# A minibinder against a STAS/SEC14 domain protein

The target is a STAS/SEC14 domain-containing protein from Anaerolineae.

Target sequence: MPIDIKWLDDLETIFCYKVIFPWSLDDVYNALNQGDVAAEQGNVPVAIVFDVKEAGMIPRSFMTVMRELREHRNPDIQLRVFVGPNRIIRLVYDLANRAFPDLLEGMVIKETIQEAYDYIVENSTGDIGKLTADD

Starting binder, 91 residues: DDEERSRARIEYRGGRVRIEATVPLRDVSRESLADIAELALLAVQPEIDRNPNMEAVIRLREDEDGEELILEIRPRRRDGVLVIIVEVIRR

Structure prediction before any mutation:
Amino acid sequence: MPIDIKWLDDLETIFCYKVIFPWSLDDVYNALNQGDVAAEQGNVPVAIVFDVKEAGMIPRSFMTVMRELREHRNPDIQLRVFVGPNRIIRLVYDLANRAFPDLLEGMVIKETIQEAYDYIVENSTGDIGKLTADD
Amino acid sequence: DDEERSRARIEYRGGRVRIEATVPLRDVSRESLADIAELALLAVQPEIDRNPNMEAVIRLREDEDGEELILEIRPRRRDGVLVIIVEVIRR
């Protein structure tokens, strides 16, 4: 699946989008809709993780993807973390942050899921569950 | 330190903006180049608005062998439309 969706913790407080190359704008729309359904059936997550370790090359129309992420932004979610961007994704992130500082407001980059988890535990309010086995 | 090393550097000199980054060139695709060019232009939009003949040069350098991919970006205004010419040079 191009974008895999799962909870990272046993209390369902950290929602993860795992992005796997190749992926498309339609895959993003589908993933965001699935996340909305999950949130409507349960609690809004404390944090969202975008695991991009396997995202590969950035597809065309990536600016539309960034705008969709911004428009889908739930203000009740406290933290957003990108995990494992390659240098191309990091370059694009840096340029996007300069071009549209509000688009990436509050986002941070970590290298591993464990580092993202540690950051979320340290910087959020409320009870964060224990990290479950990935995959 | 990895954050500083990965950060794109932007310099303005002589009517030209230069953007430099070190990236693995094997990960650079045609689609990536188009998005990088568009973002670079958006990142420097205030300078382009003030100088319609401003050129941008994006220099992507391979860390180990110094190979470069150079994008020359020339925004031009024609009949009230901004036309962007992108040339790609591999060295």

The binder rests its helix 2 and two strands against the target's R87–A99 helix. Binder A21 and I36 meet target L91, while binder L39 sits among target M63, V92, L95 and A96.

All structures and binding effects here are computational predictions, not measurements. Each mutant carries replacements in the binder and is compared with the baseline, the best design so far.

## Helices 1 and 2 and the second strand

Q: Is the E3F, D35I mutant a predicted upgrade or downgrade for binding?

A: An upgrade, and it becomes the baseline. In helix 1, E3 has no stable contact, whereas F3 lies against target E111 and hydrogen-bonds to target R90 through its backbone. In helix 2, D35 only grazes target P59–F62, whereas I35 nestles against target I58, F62 and V92. That oily patch probably suits a hydrocarbon better than a charge, though either replacement could be responsible.

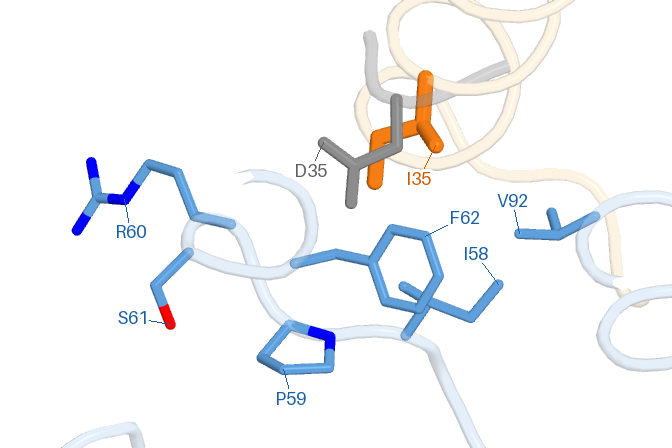
D35I near target I58, F62 and V92, with the old side chain gray, the new one orange and target residues blue. Only one of the repeated predictions is pictured each time, with dashes for its possible hydrogen bonds; the text counts only contacts that most of the models share.

Q: Is D1T, E4Q, V23P, E38D predicted to strengthen or weaken binding?

A: To weaken it greatly. Binder D1 and E4 have no lasting contacts to lose, but V23 rests on target R87 and I88, and E38 on target M63. The mutant cannot be placed reliably. Proline removes a backbone hydrogen-bond donor, so V23P may disturb strand 2.

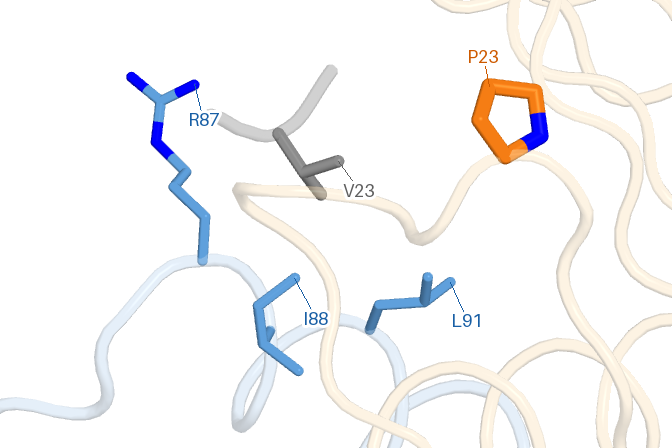
V23P laid onto the earlier design's pose, near target R87, I88 and L91.

Q: Does E4L, I19P, P24K, E38L impair predicted binding?

A: Yes, severely. In the baseline, binder I19 touches target L95, P24 touches target R87 and E38 touches target M63. No dependable complex emerges for the mutant. A proline within strand 2 is suspect, as is a lysine beside the positive target R87, but neither is tested alone.

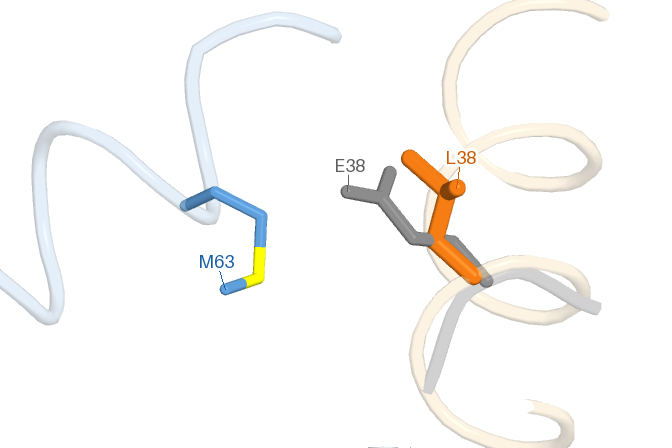
E38L beside target M63.

Q: True or false: E4D, A21R changes predicted binding very little.

A: False; it deteriorates sharply, leaving no trustworthy pose. Binder E4 has no regular partner, while A21 in strand 2 sits against target L91. A long, charged arginine probably fits poorly where a methyl group meets leucine, especially with target R87 and R90 nearby.

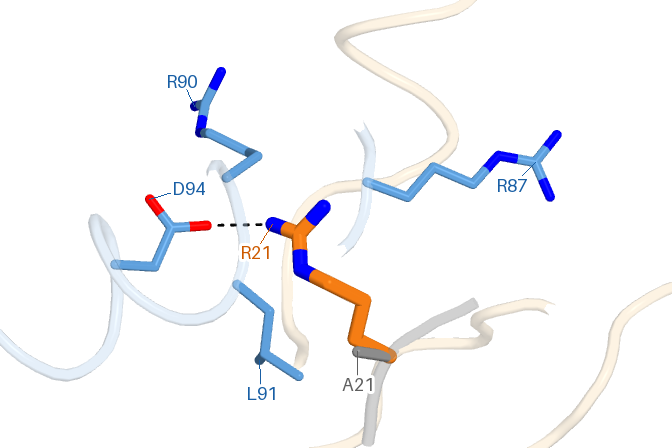
A21R among target R87, R90, L91 and D94.

## The approach to helix 2 and its neighbours

Q: Is S29T, R30P an upgrade or a downgrade in the predictions?

A: An upgrade, and both replacements carry forward. Neither original residue holds a contact. Threonine's extra methyl group may be what lets loop residue T29 reach target M57. P30 stays clear of the target but could steady the start of helix 2, where proline is often comfortable.

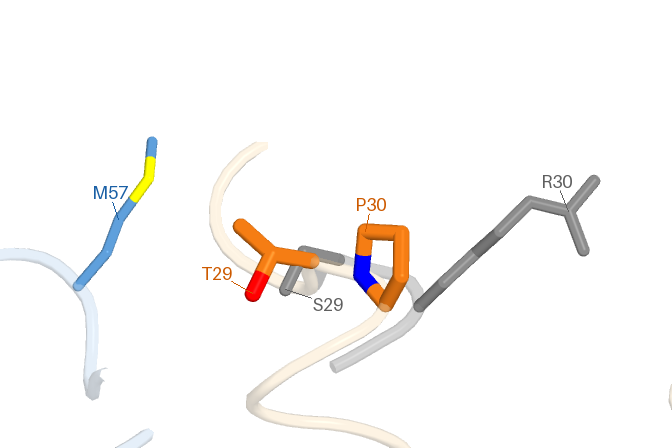
S29T and R30P near target M57.

Q: Is F3E, I35D expected to strengthen or weaken binding?

A: To weaken it greatly, so the baseline stays. Binder F3 now leans on target I109, and I35 on target I58, F62 and V92. With the original acids restored, the binder's placement becomes uncertain. This supports hydrophobic side chains here without separating the two positions.

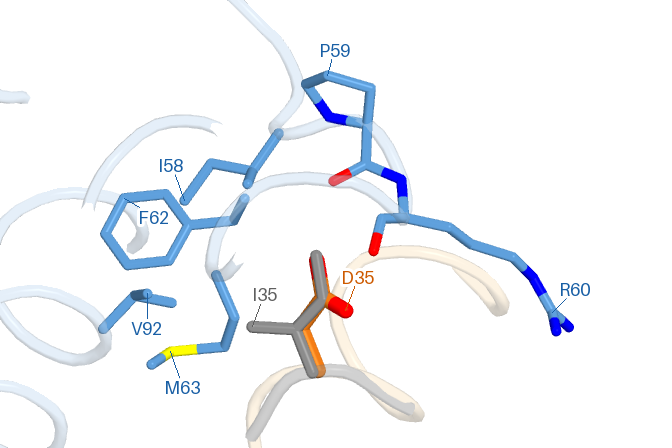
I35D near target I58, F62 and V92.

Q: Does Y12Q impair modelled binding?

A: No; it stays about the same, and the replacement is not kept. In strand 1, Y12 has no consistent contact, while Q12 hydrogen-bonds to target R98. Binder F3 also regains its backbone bond to target R90. Such bonds may gain little because water already satisfies exposed polar groups.

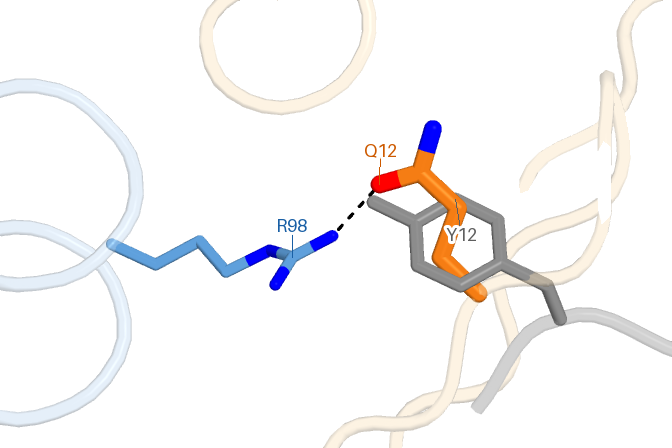
Y12Q near target R98, with the old binder laid onto the new pose.

Q: True or false: F3E, T22I, D27E, L60I has little effect on computed binding.

A: False; it falls steeply. Binder F3 lies on target I109, whereas E3 brings a negative charge near target E111, a plausible source of repulsion. Binder position 22 still skims target R87, and position 27 still rests on target I88. Binder L60's faint contact with target L91 disappears, as does binder D63's salt bridge to target R87. The blame cannot be divided.

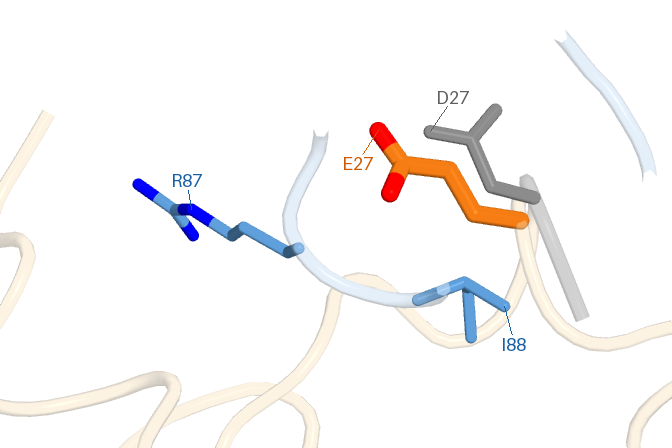
D27E near target R87 and I88.

Q: Is D27E alone a predicted upgrade or downgrade?

A: An upgrade, and it joins the baseline. The longer loop residue touches target I88 more lightly than D27, while binder T22 gains a backbone hydrogen bond to target R87. The benefit may come from a small local shift. This also suggests that the previous mutant suffers from its other replacements.

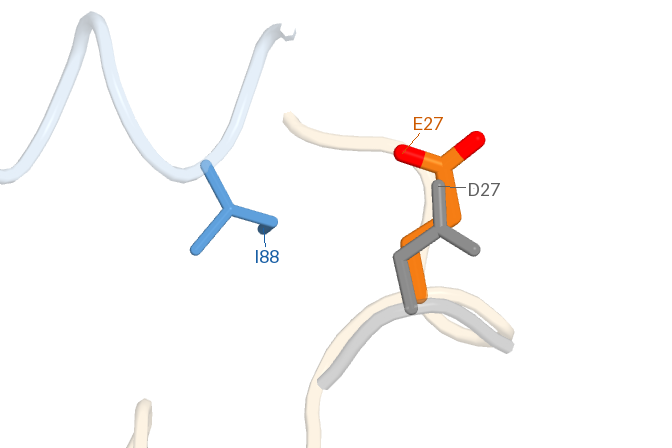
D27E beside target I88.

Q: Is I19Y, E27M predicted to strengthen or weaken binding?

A: To weaken it greatly. Baseline residues I19 and E27 only brush target L95 and I88, respectively, yet the mutant has no reliable pose. Tyrosine may crowd the packing around strand 2, but these light contacts do not explain so large a loss.

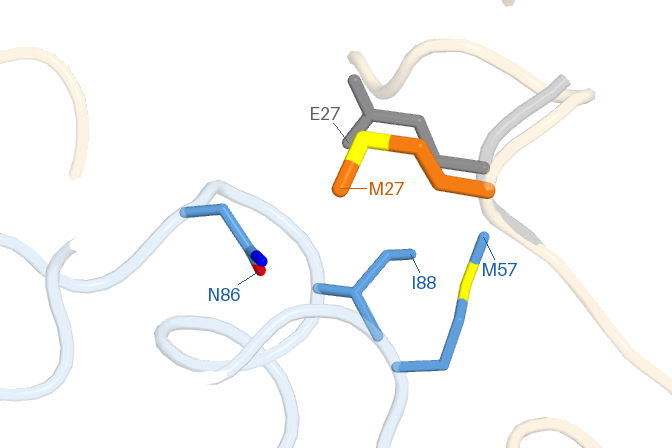
E27M near target M57, N86 and I88.

## Along the target's R87–A99 helix

Q: Does L39M, A43G impair expected binding?

A: Yes, severely. In helix 2, M39 keeps L39's contacts with target M63, L95, A96 and F100 but loses V92. G43 trades alanine's packing against target R98 and A99 for a backbone bond to R98. Binder E47 gains a salt bridge to target R98, while the backbone bonds from binder A8 and T22 vanish. Glycine may loosen the helix, though its effect is not isolated.

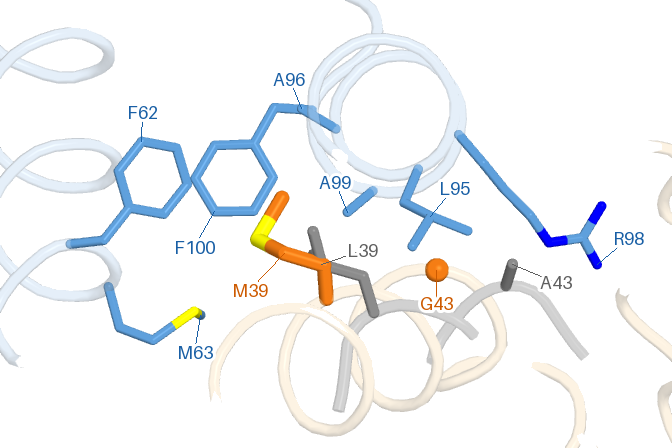
L39M and A43G near target M63, L95, A96, R98, A99 and F100.

Q: True or false: S6G, A40K barely changes predicted binding.

A: False; it deteriorates sharply, and no convincing complex forms. In the baseline, binder S6 hydrogen-bonds to target R87 and rests on R90, while binder A40 meets target L95. Glycine removes the hydroxyl, and lysine puts bulk and charge at a hydrophobic contact. Either could be costly.

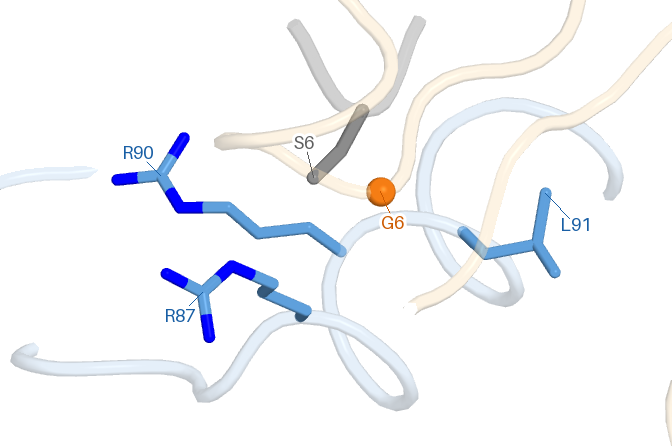
S6G near target R87, R90 and L91.

Q: Is A8P, V17L, S32A, L42Y a modelled upgrade or downgrade?

A: An upgrade, and all four carry forward. Loop residue A8 forms backbone bonds to target D94 and R98, whereas P8 presses against target L91 and D94. Binder L17 newly grazes target R98, A32 keeps only a light touch on target I88, and Y42 inherits leucine's contact with target F100. Proline may stiffen the loop and tyrosine may suit its aromatic neighbour, but the credit is shared.

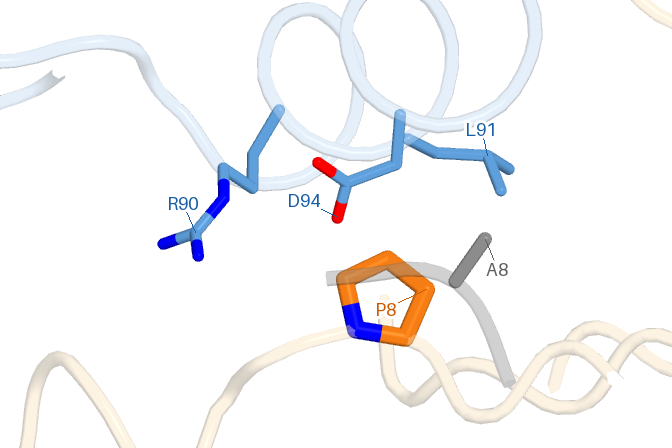
A8P near target R90, L91 and D94, with the old binder laid onto the new pose.

Q: Is P8Q predicted to strengthen or weaken binding?

A: To weaken it greatly. Q8 still touches target L91 and adds a hydrogen bond to target D94, and binder E4 gains a salt bridge to target R87. However, binder F3 loses target I109. Proline's compact, rigid shape may position helix 1 in a way that the new polar bonds cannot replace.

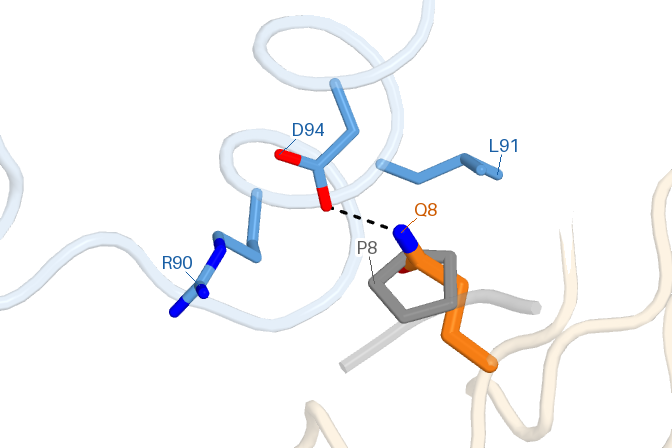
P8Q near target R90, L91 and D94.

## The face of helix 2

Q: Does E31S, I35W impair computed binding?

A: Yes, severely. S31 gives up glutamate's light contact with target I58 and R60. W35 keeps target I58, reaches R60 and M63, and hydrogen-bonds to the P59 backbone, but loses V92. Binder T29 also leaves target M57, and binder L39 leaves target F100. Tryptophan may be too bulky for the helix to seat well, although E31S could contribute.

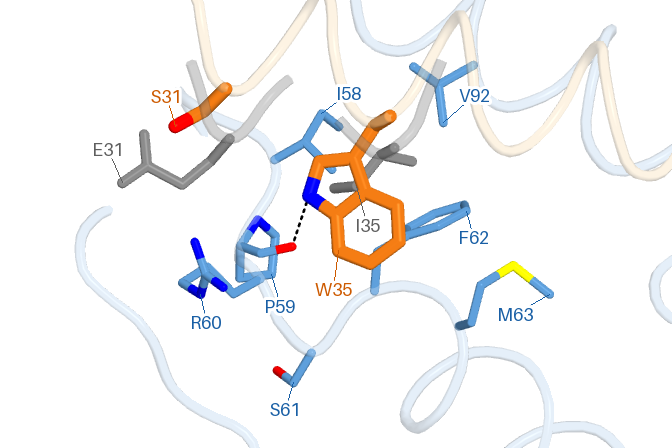
I35W and E31S near target I58, P59, R60, M63 and V92.

Q: True or false: I19V, L39I changes predicted binding very little.

A: True, and the baseline stays. Binder I19 rests on target L95, while the smaller V19 skims L91 and L95. I39 retains target M63, L95, A96 and F100 but loses V92. Since L39M loses it too, that contact alone is unlikely to explain the earlier decline with L39M, A43G.

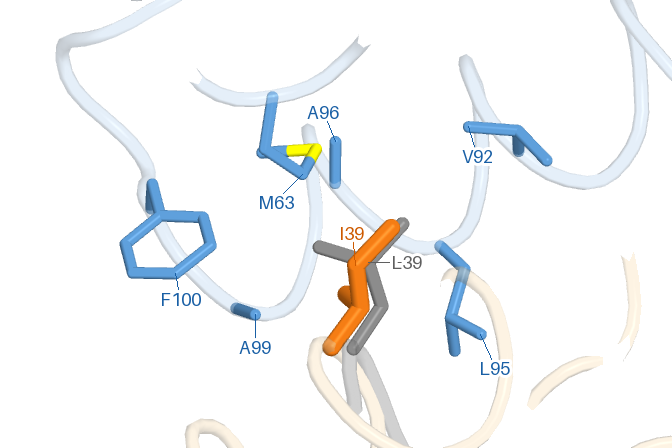
L39I near target M63, V92, L95, A96 and F100.

## What the target asks of a binder

The best design combines E3F, A8P, V17L, D27E, S29T, R30P, S32A, D35I and L42Y. Its interface is modelled with confidence, and it is predicted to bind far better than the start.

Final binder: DDFERSRPRIEYRGGRLRIEATVPLREVTPEALAIIAELALYAVQPEIDRNPNMEAVIRLREDEDGEELILEIRPRRRDGVLVIIVEVIRR

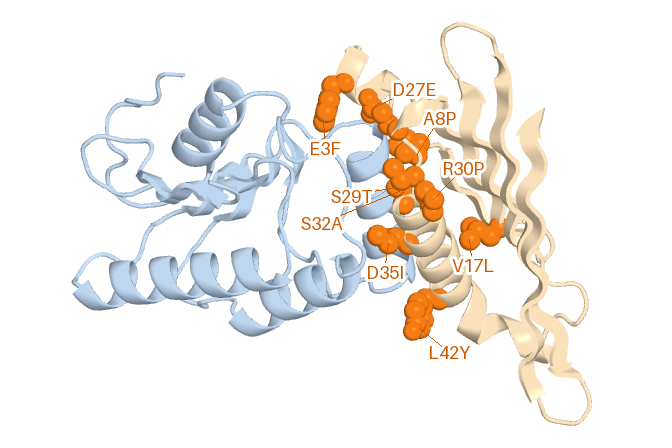
The final complex, with the target pale blue, the binder pale orange and side chains that differ from the start as orange spheres.

The predictions favor medium-sized hydrophobic side chains on helix 2: binder I35 against target I58 and V92, I36 against target L91 and L95, and leucine or isoleucine at 39 among target M63, L95, A96 and F100. Binder I19, A21 and V23 extend this surface along the target helix.

Around the edges, they favor binder F3 by target I109, proline at 8 and glutamate at 27. T29 by target M57 and Y42 by target F100 also belong to improved designs, though neither is tested alone.

They disfavor glutamine at 8 and, on evidence from combined replacements, acids at 3 or 35, tryptophan at 35, long positive side chains at 21 or 40, proline in strand 2, and glycine at 6 or 43. Close hydrophobic fit appears to matter more than extra polar bonds.